# Reading a minibinder interface on methylmalonyl-CoA epimerase

The surface this binder covers on bacterial methylmalonyl-CoA epimerase spans helices, strands and loops, with a hydrophobic patch bordered by acidic and basic side chains. A helical minibinder of 90 residues lies across it, making contact mainly through its second and third helices.

Target sequence: MIKQISHLGIAVKNLEEAREFYRSVFGLESSKPIIGGDGTIKVSMVEVGGVLIELLQPAGNEGVMAKFLEKRGEGFHHICYEVEDINAEIASLKAAGIEVLSEAKPGAEGMSVFLHPRGTHGVLVELVEKKE

Starting binder: GEVDFGKFNRENFDELKELIEYLSEKYNLPPYDIAYLEVELEEVLEEGKSASEEEEAKLFAKFVKMMLDIFEERSPELYEEAKELLIKIQ

Backbone model:
């Protein structure tokens, strides 16, 4: 069962330019950048009405985020929903014919999995079960 | 040996998917990397269905090169094992 939106990810070429854009244009402060994705992604968060916007920059030249930007440019990357029980959700989604792209694995917020966009109207959907 | 990038096509889809899943588990790749690779592989398959054989081979070659770039940035061991498995597939 989906509890709420955990975050929206936005791919950007230059994190500091994006942070300044949000600050100067929307009046929204962003968190101090950190390195995520096991060293491959630089991340800053903007909170908007209880929802987090993840600004995502590549930390290197060849990782997944770098390849995404090379092919698709800047823009919306994914939406993450928080779920009550990720294993139960995976089982339910599989029974409904929705392709799940891996087994659930630890991520920054807890156990995480992605759904194939084919079954979700072209949106890369992440599910997360936050740890206690 | 060396990977012959021009030898991949839709007949290798299942083998490439299995390779990604096997290496992802063995090297504990984060969910994000797995998702990216599997979505891109499926897009190559779908686009290749309406392409010429030559264009299809180029699409698969581009995917395999991109996958190896990602693996190489992760670790030399992952990169070398991926190359060995790719040679066995072709």
């Amino acid at each position: 069962m989906i509890k709420q939106i955990s975050h929206l990810g936005i791919a950007v070429k230059n994190l500091e330019e994006a942070r300044e854009f949000y600050r100067s244009v929307f009046g929204l402060e962003s968190s101090k950048p950190i390195i995520g994705g096991d060293g491959t992604i630089k991340v800053s968060m903007v909170e908007v009405g209880g929802v987090l916007i993840e600004l995502l920059q590549p930390a290197g030249n060849e990782g997944v985020m770098a390849k995404f930007l090379e092919k698709r440019g800047e823009g919306f990357h994914h939406i993450c929903y928080e779920v009550e029980d990720i294993n139960a959700e995976i089982a339910s989604l599989k029974a409904a014919g929705i392709e799940v792209l891996s087994e659930a694995k630890p991520g920054a917020e807890g156990m995480s999995v992605f759904l194939h966009p084919r079954g979700t109207h072209g949106v890369l959907v992440e599910l997360v079960e936050k740890k206690e | 040996g060396e990977v012959d990038f021009g030898k991949f096509n839709r007949e290798n889809f299942d083998e490439l998917k299995e390779l990604i899943e096997y290496l992802s588990e063995k090297y504990n790749l984060p969910p994000y990397d797995i998702a990216y690779l599997e979505v891109e592989l499926e897009e190559v398959l779908e686009e290749g269905k309406s392409a010429s054989e030559e264009e299809e081979a180029k699409l698969f070659a581009k995917f395999v090169k991109m996958m190896l770039d990602i693996f190489e940035e992760r670790s030399p061991e992952l990169y070398e094992e991926a190359k060995e498995l790719l040679i066995k597939i072709q």

All structures and binding effects here are model predictions, and experiments might show something different. Each candidate is made from, and compared with, the best design so far, called the reference.

## Glu25 to Gln

Problem: Binder Glu25, in the first helix, forms a salt bridge with target Lys105. How is predicted binding affected by a swap to Gln?

Solution: It isn't, really, so the reference stays. Gln25 only grazes that lysine, suggesting that the bridge contributes little.

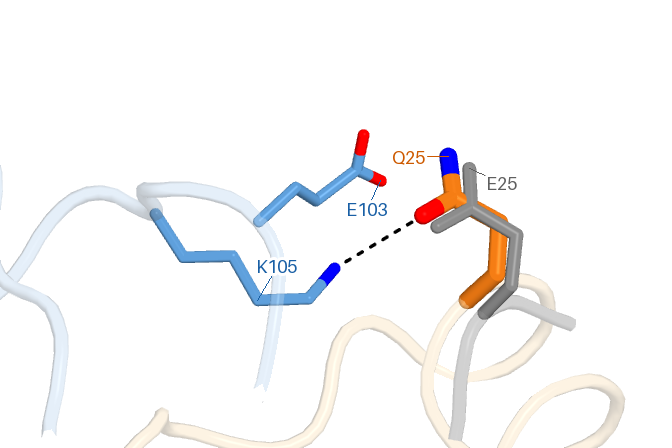
Glu25 to Gln near target Glu103 and Lys105, with the old side chain gray, the new one orange and target residues blue. Each close-up shows one of several predicted models, with close polar atoms joined by dashes; the text counts only contacts that most of the models share.

## Ile34 to Arg and Tyr36 to Arg

Problem: In the binder's second helix, Ile34 rests against target Ser102 and Lys105. Binder Tyr36 contacts target Val64, Lys67 and Phe68 and hydrogen-bonds to the Lys67 backbone. What is the expected impact of making both Arg?

Solution: Negative, most likely. The candidate has no reliable modelled placement. Putting charges against a partly hydrophobic surface is a plausible cause, though either swap could be responsible.

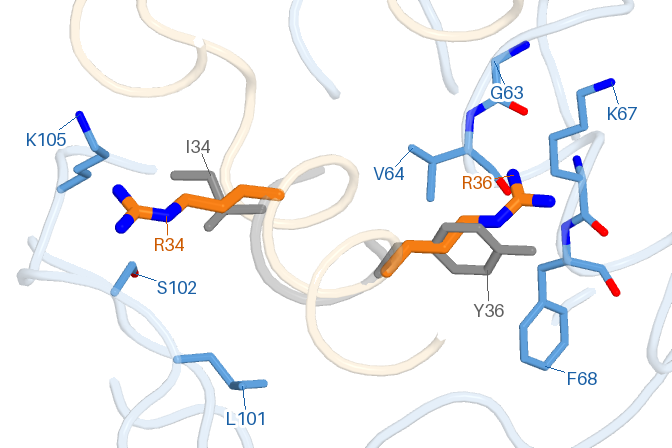
Ile34 to Arg and Tyr36 to Arg, overlaid on the reference pose, with target Gly63, Val64, Lys67, Phe68, Leu101, Ser102 and Lys105.

## Glu25 to Arg and Leu29 to Phe

Problem: Binder Glu25 pairs with target Lys105, which binder loop residue Leu29 just brushes. Is modelled binding worse or better with Arg and Phe in their places?

Solution: Neither, and the reference stands. Both new side chains hardly reach the lysine. Nearby contacts shift, including a new hydrogen bond to it from the binder's Ser24 backbone, without a clear net effect.

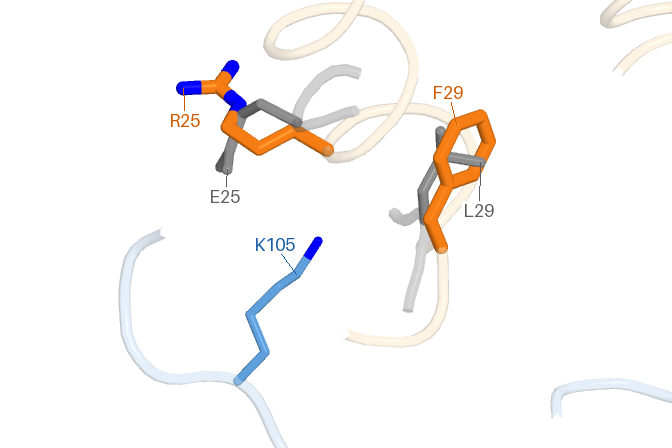
Glu25 to Arg and Leu29 to Phe beside target Lys105.

## Pro31 to Tyr and Tyr32 to Val

Problem: Early in the binder's second helix, Pro31 touches target Lys105 and Phe114. Its neighbor Tyr32 nestles among target Ile41, Val64, Met65, His77 and Phe114, hydrogen-bonding to the histidine. How do Tyr at 31 and Val at 32 affect predicted binding?

Solution: Negatively. No dependable pose emerges. Valine may be too short to fill the site, or the new tyrosine too bulky for its own.

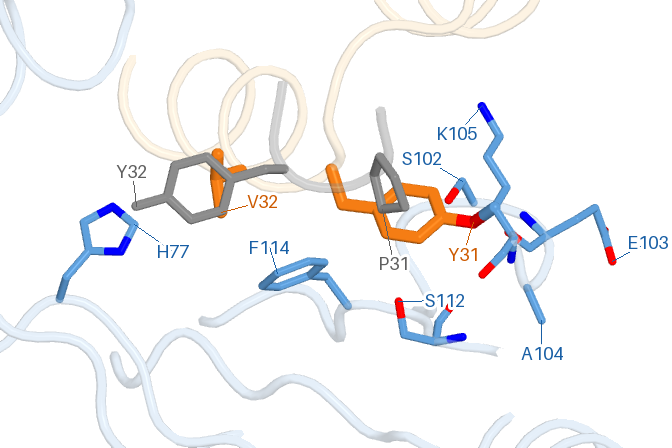
Pro31 to Tyr and Tyr32 to Val, with target residues including His77, Lys105 and Phe114.

## Glu38 to Lys

Problem: Binder Glu38, midway along the second helix, sits near another negative charge, target Glu99. How would you describe the computed impact of a swap to Lys?

Solution: Strongly positive, and this candidate becomes the reference. Lys38 lies against target Leu101 and hydrogen-bonds to its backbone, while binder Asn28 gains a hydrogen bond to target Lys105. The swap probably both relieves repulsion and adds a useful contact.

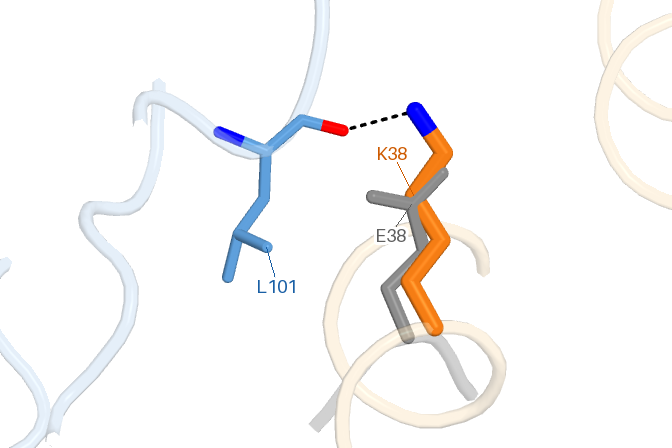
Glu38 to Lys beside target Leu101.

## Asp33 to Val

Problem: Binder Asp33, in the second helix, leans on target Val64. Is predicted binding worse or better with Val at 33?

Solution: Worse. Val33 keeps that contact, but binder Tyr32 loses target His77 while gaining Ile41, and binder Asn28 loses its hydrogen bond. A branched, nonpolar side chain may alter how the helix sits.

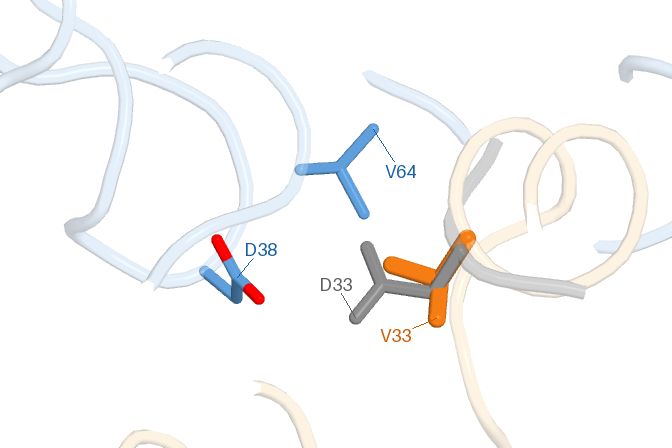
Asp33 to Val with target Asp38 and Val64.

## Glu43 to Asp and Asp69 to Arg

Problem: Binder Glu43, in the second helix, bridges to target Lys71 and Arg72. Binder Asp69, in the third, touches target Glu62 and pairs with Lys67. How do Asp at 43 and Arg at 69 affect modelled binding?

Solution: Negatively. Asp43 keeps both bridges, but Arg69 puts a positive charge beside target Lys67, and binder Glu40 loses its bridge to target Arg72. The charge reversal is a reasonable suspect, although it is not tested alone.

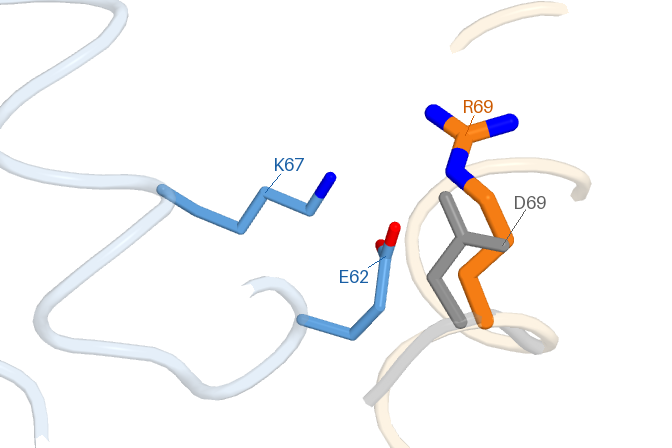
Asp69 to Arg with target Glu62 and Lys67.

## Glu40 to Phe and Glu42 to Asp

Problem: On the binder's second helix, Glu40 bridges to target Lys71 and Arg72. Binder Glu42 hydrogen-bonds to target His116 and pairs with Arg118, close to Glu99. What impact is expected from Phe at 40 and Asp at 42?

Solution: Negative, most likely. Asp42 preserves its predecessor's contacts, while Phe40 touches target Lys71 but forms neither bridge. Binder Tyr36 also shifts. Lost charge pairing could explain the decline.

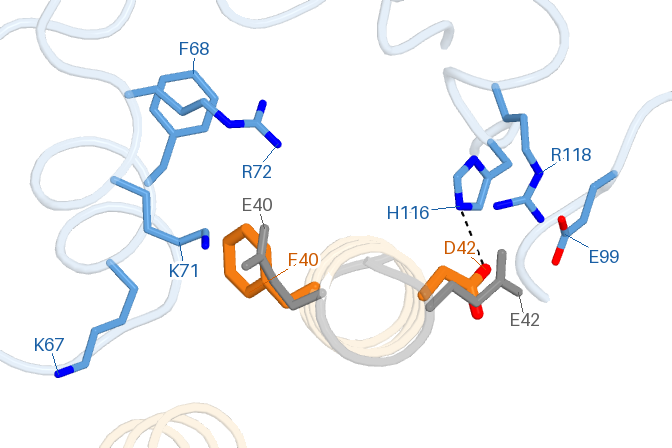
Glu40 to Phe and Glu42 to Asp, with target residues including Lys71, Arg72, His116 and Arg118.

## Pro31 to Ala and Glu72 to Arg

Problem: Binder Pro31 now touches target Lys105, Ser112 and Phe114, while binder Glu72, in the third helix, has no steady partner. Is predicted binding worse or better with Ala and Arg, respectively?

Solution: Better, and both swaps enter the reference. Ala31 keeps the Phe114 contact, and binder Arg72 bridges to target Glu62. Binder Leu29 and Glu73 also gain hydrogen bonds. The new charge pair, an easier fit at the helix start, or both may help.

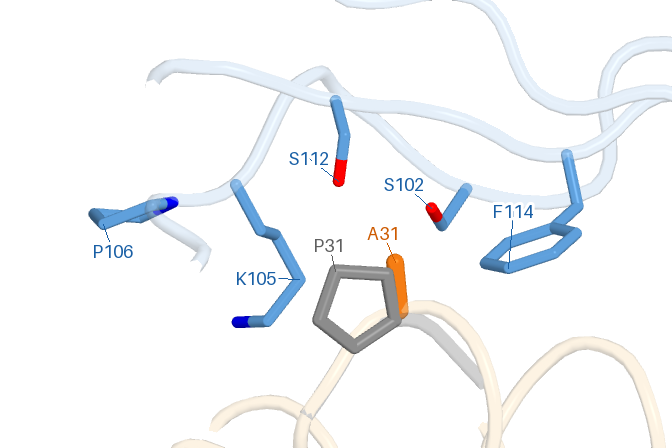
Pro31 to Ala, with target residues including Lys105, Ser112 and Phe114.

## Tyr32 to Met

Problem: Binder Tyr32 now contacts target Val64, His77, Phe114 and Leu124, with a hydrogen bond to His77. How is computed binding affected by a swap to Met?

Solution: Positively, and Met32 is carried forward. It still meets target Val64, His77 and Phe114, while binder Tyr36, Glu40 and Arg74 gain contacts. A long, flexible hydrophobic chain seems to fit well enough to make the hydrogen bond dispensable.

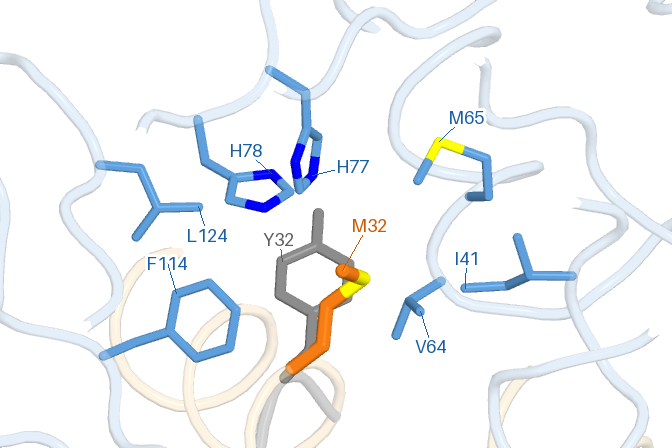
Tyr32 to Met, with target residues including Val64, His77, Phe114 and Leu124.

## Glu15 to Asp and Leu19 to Ile

Problem: Binder Glu15 and Leu19, in the first helix, make no lasting target contact. How would you describe the predicted impact of swapping them to Asp and Ile?

Solution: Negligible, most likely, so neither is kept. These conservative replacements do not engage the target either.

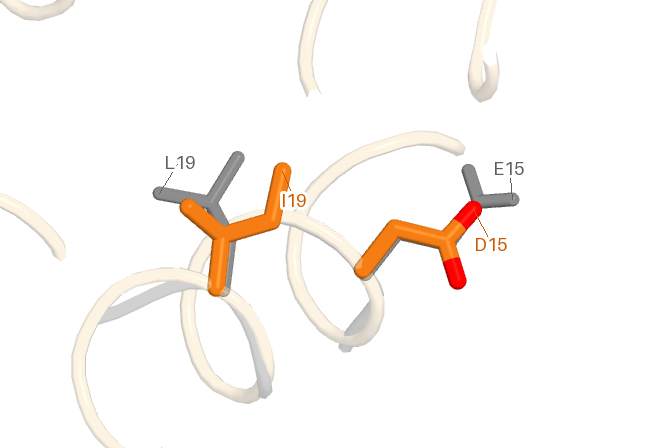
Glu15 to Asp and Leu19 to Ile, with no target residue near enough to draw.

## Asp33 to Phe

Problem: Binder Asp33 still rests on target Val64. Is modelled binding worse or better with Phe there?

Solution: Worse. The ring reaches target Gly37 and Thr40 as well as Val64, but binder Arg74 loses its hydrogen bond to the Gly37 backbone. The extra bulk may disturb this edge of the interface.

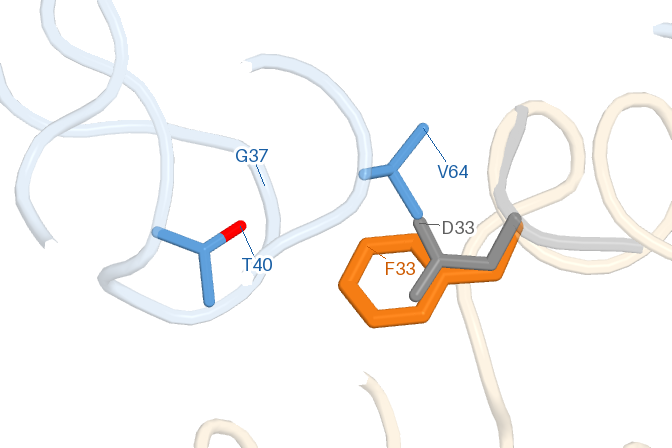
Asp33 to Phe with target Gly37, Thr40 and Val64.

## Asp33 to Tyr

Problem: How is predicted binding affected if binder Asp33, against target Val64, becomes Tyr instead?

Solution: Very negatively. Tyr33 keeps that contact and hydrogen-bonds to target Thr40, yet binder Arg74 again loses target Gly37, and binder Glu73 stops resting on target Gly63. Val, Phe and Tyr together suggest a preference for a small, charged residue, though the contacts do not explain why Tyr costs so much more.

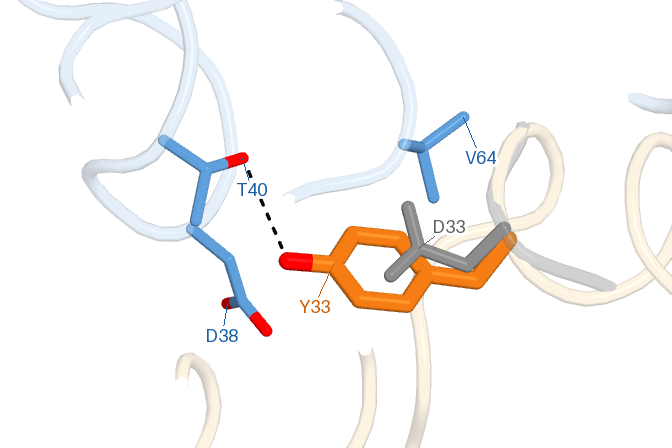
Asp33 to Tyr with target Asp38, Thr40 and Val64.

## Arg72 to His

Problem: Binder Arg72 forms a salt bridge with target Glu62. What is the expected impact of a swap to His?

Solution: Negligible, most likely, and Arg stays. His72 hydrogen-bonds to the same glutamate, so a polar partner may be enough.

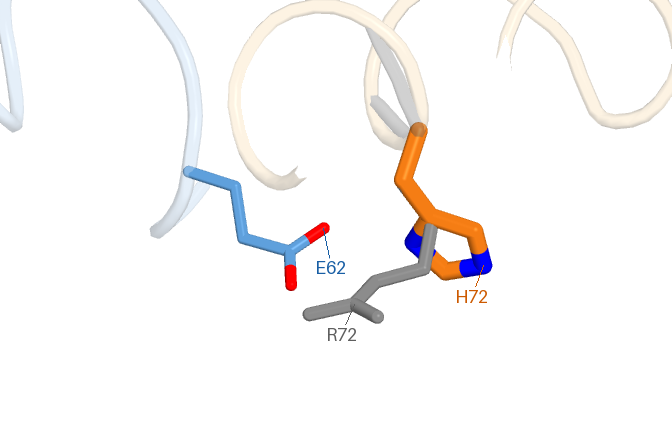
Binder Arg72 to His beside target Glu62.

## Tyr36 to Leu

Problem: Binder Tyr36 spans target Val64, Lys67 and Phe68 and hydrogen-bonds to the Lys67 backbone. Is computed binding worse or better with Leu?

Solution: Worse. Leu36 reaches only target Val64, which binder Ile70 no longer touches. This site appears to favor the breadth of an aromatic ring.

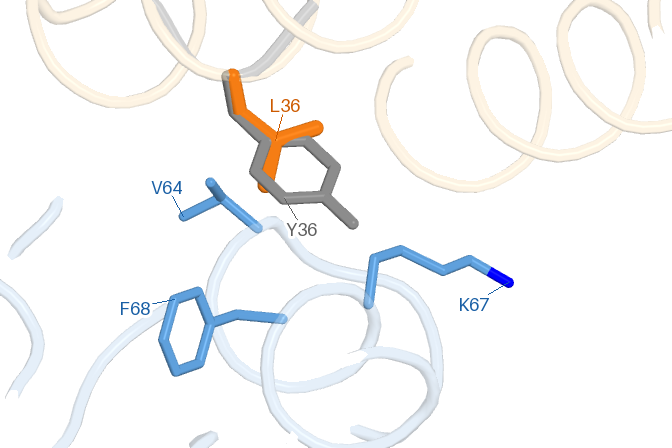
Tyr36 to Leu with target Val64, Lys67 and Phe68.

## Glu42 to Asp and Met66 to Asp

Problem: Binder Glu42 engages target His116 and Arg118, while binder Met66, in the third helix, lies against target Lys67. How does making both Asp affect predicted binding?

Solution: Positively, and both swaps are kept. Asp42 retains its partners, and Asp66 adds a salt bridge to target Lys67, despite nearby target Glu70. That bridge may outweigh losses such as binder Tyr36's hydrogen bond, but neither swap is tested alone.

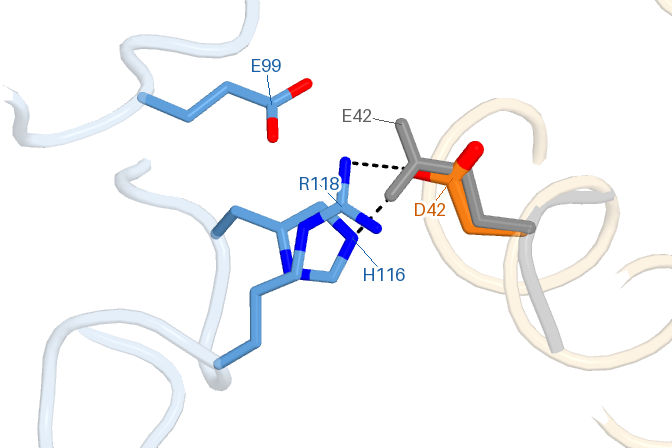
Glu42 to Asp with target Glu99, His116 and Arg118.

## The resulting design

The best design overall combines Pro31 to Ala, Tyr32 to Met, Glu38 to Lys, Glu42 to Asp, Met66 to Asp and Glu72 to Arg. It is predicted to bind far better than the start, with a confidently modelled interface.

Final binder: GEVDFGKFNRENFDELKELIEYLSEKYNLPAMDIAYLKVELDEVLEEGKSASEEEEAKLFAKFVKDMLDIFRERSPELYEEAKELLIKIQ

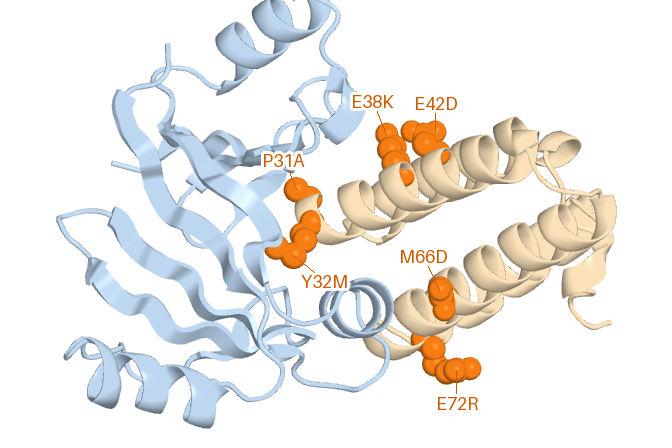
The whole final complex, with the target pale blue, the binder pale orange and side chains that differ from the start as orange spheres.

## What this target wants from a binder

The predictions favor a second helix that covers the hydrophobic patch, with flexible Met32 against target Val64, His77 and Phe114, and aromatic Tyr36 across target Val64, Lys67 and Phe68. The clearest single gain comes from Lys at binder position 38, replacing an acid near target Glu99.

Around that core, they favor complementary charges: acids at binder 40 and 43 for target Lys71 and Arg72, at 42 for target Arg118, and at 66 and 69 for target Lys67. A small Ala at 31 and an Arg or His at 72, facing target Glu62, also fit. Most of this evidence comes from paired swaps, so it is less certain.

The swaps tried at binder positions 15, 19, 25 and 29 matter little. The predictions argue against replacing binder Asp33 with Val or an aromatic residue, and against shrinking Tyr36. More tentatively, they disfavor arginines at 34 and 36, Tyr at 31 with Val at 32, and removing the acids that face the target's basic helix.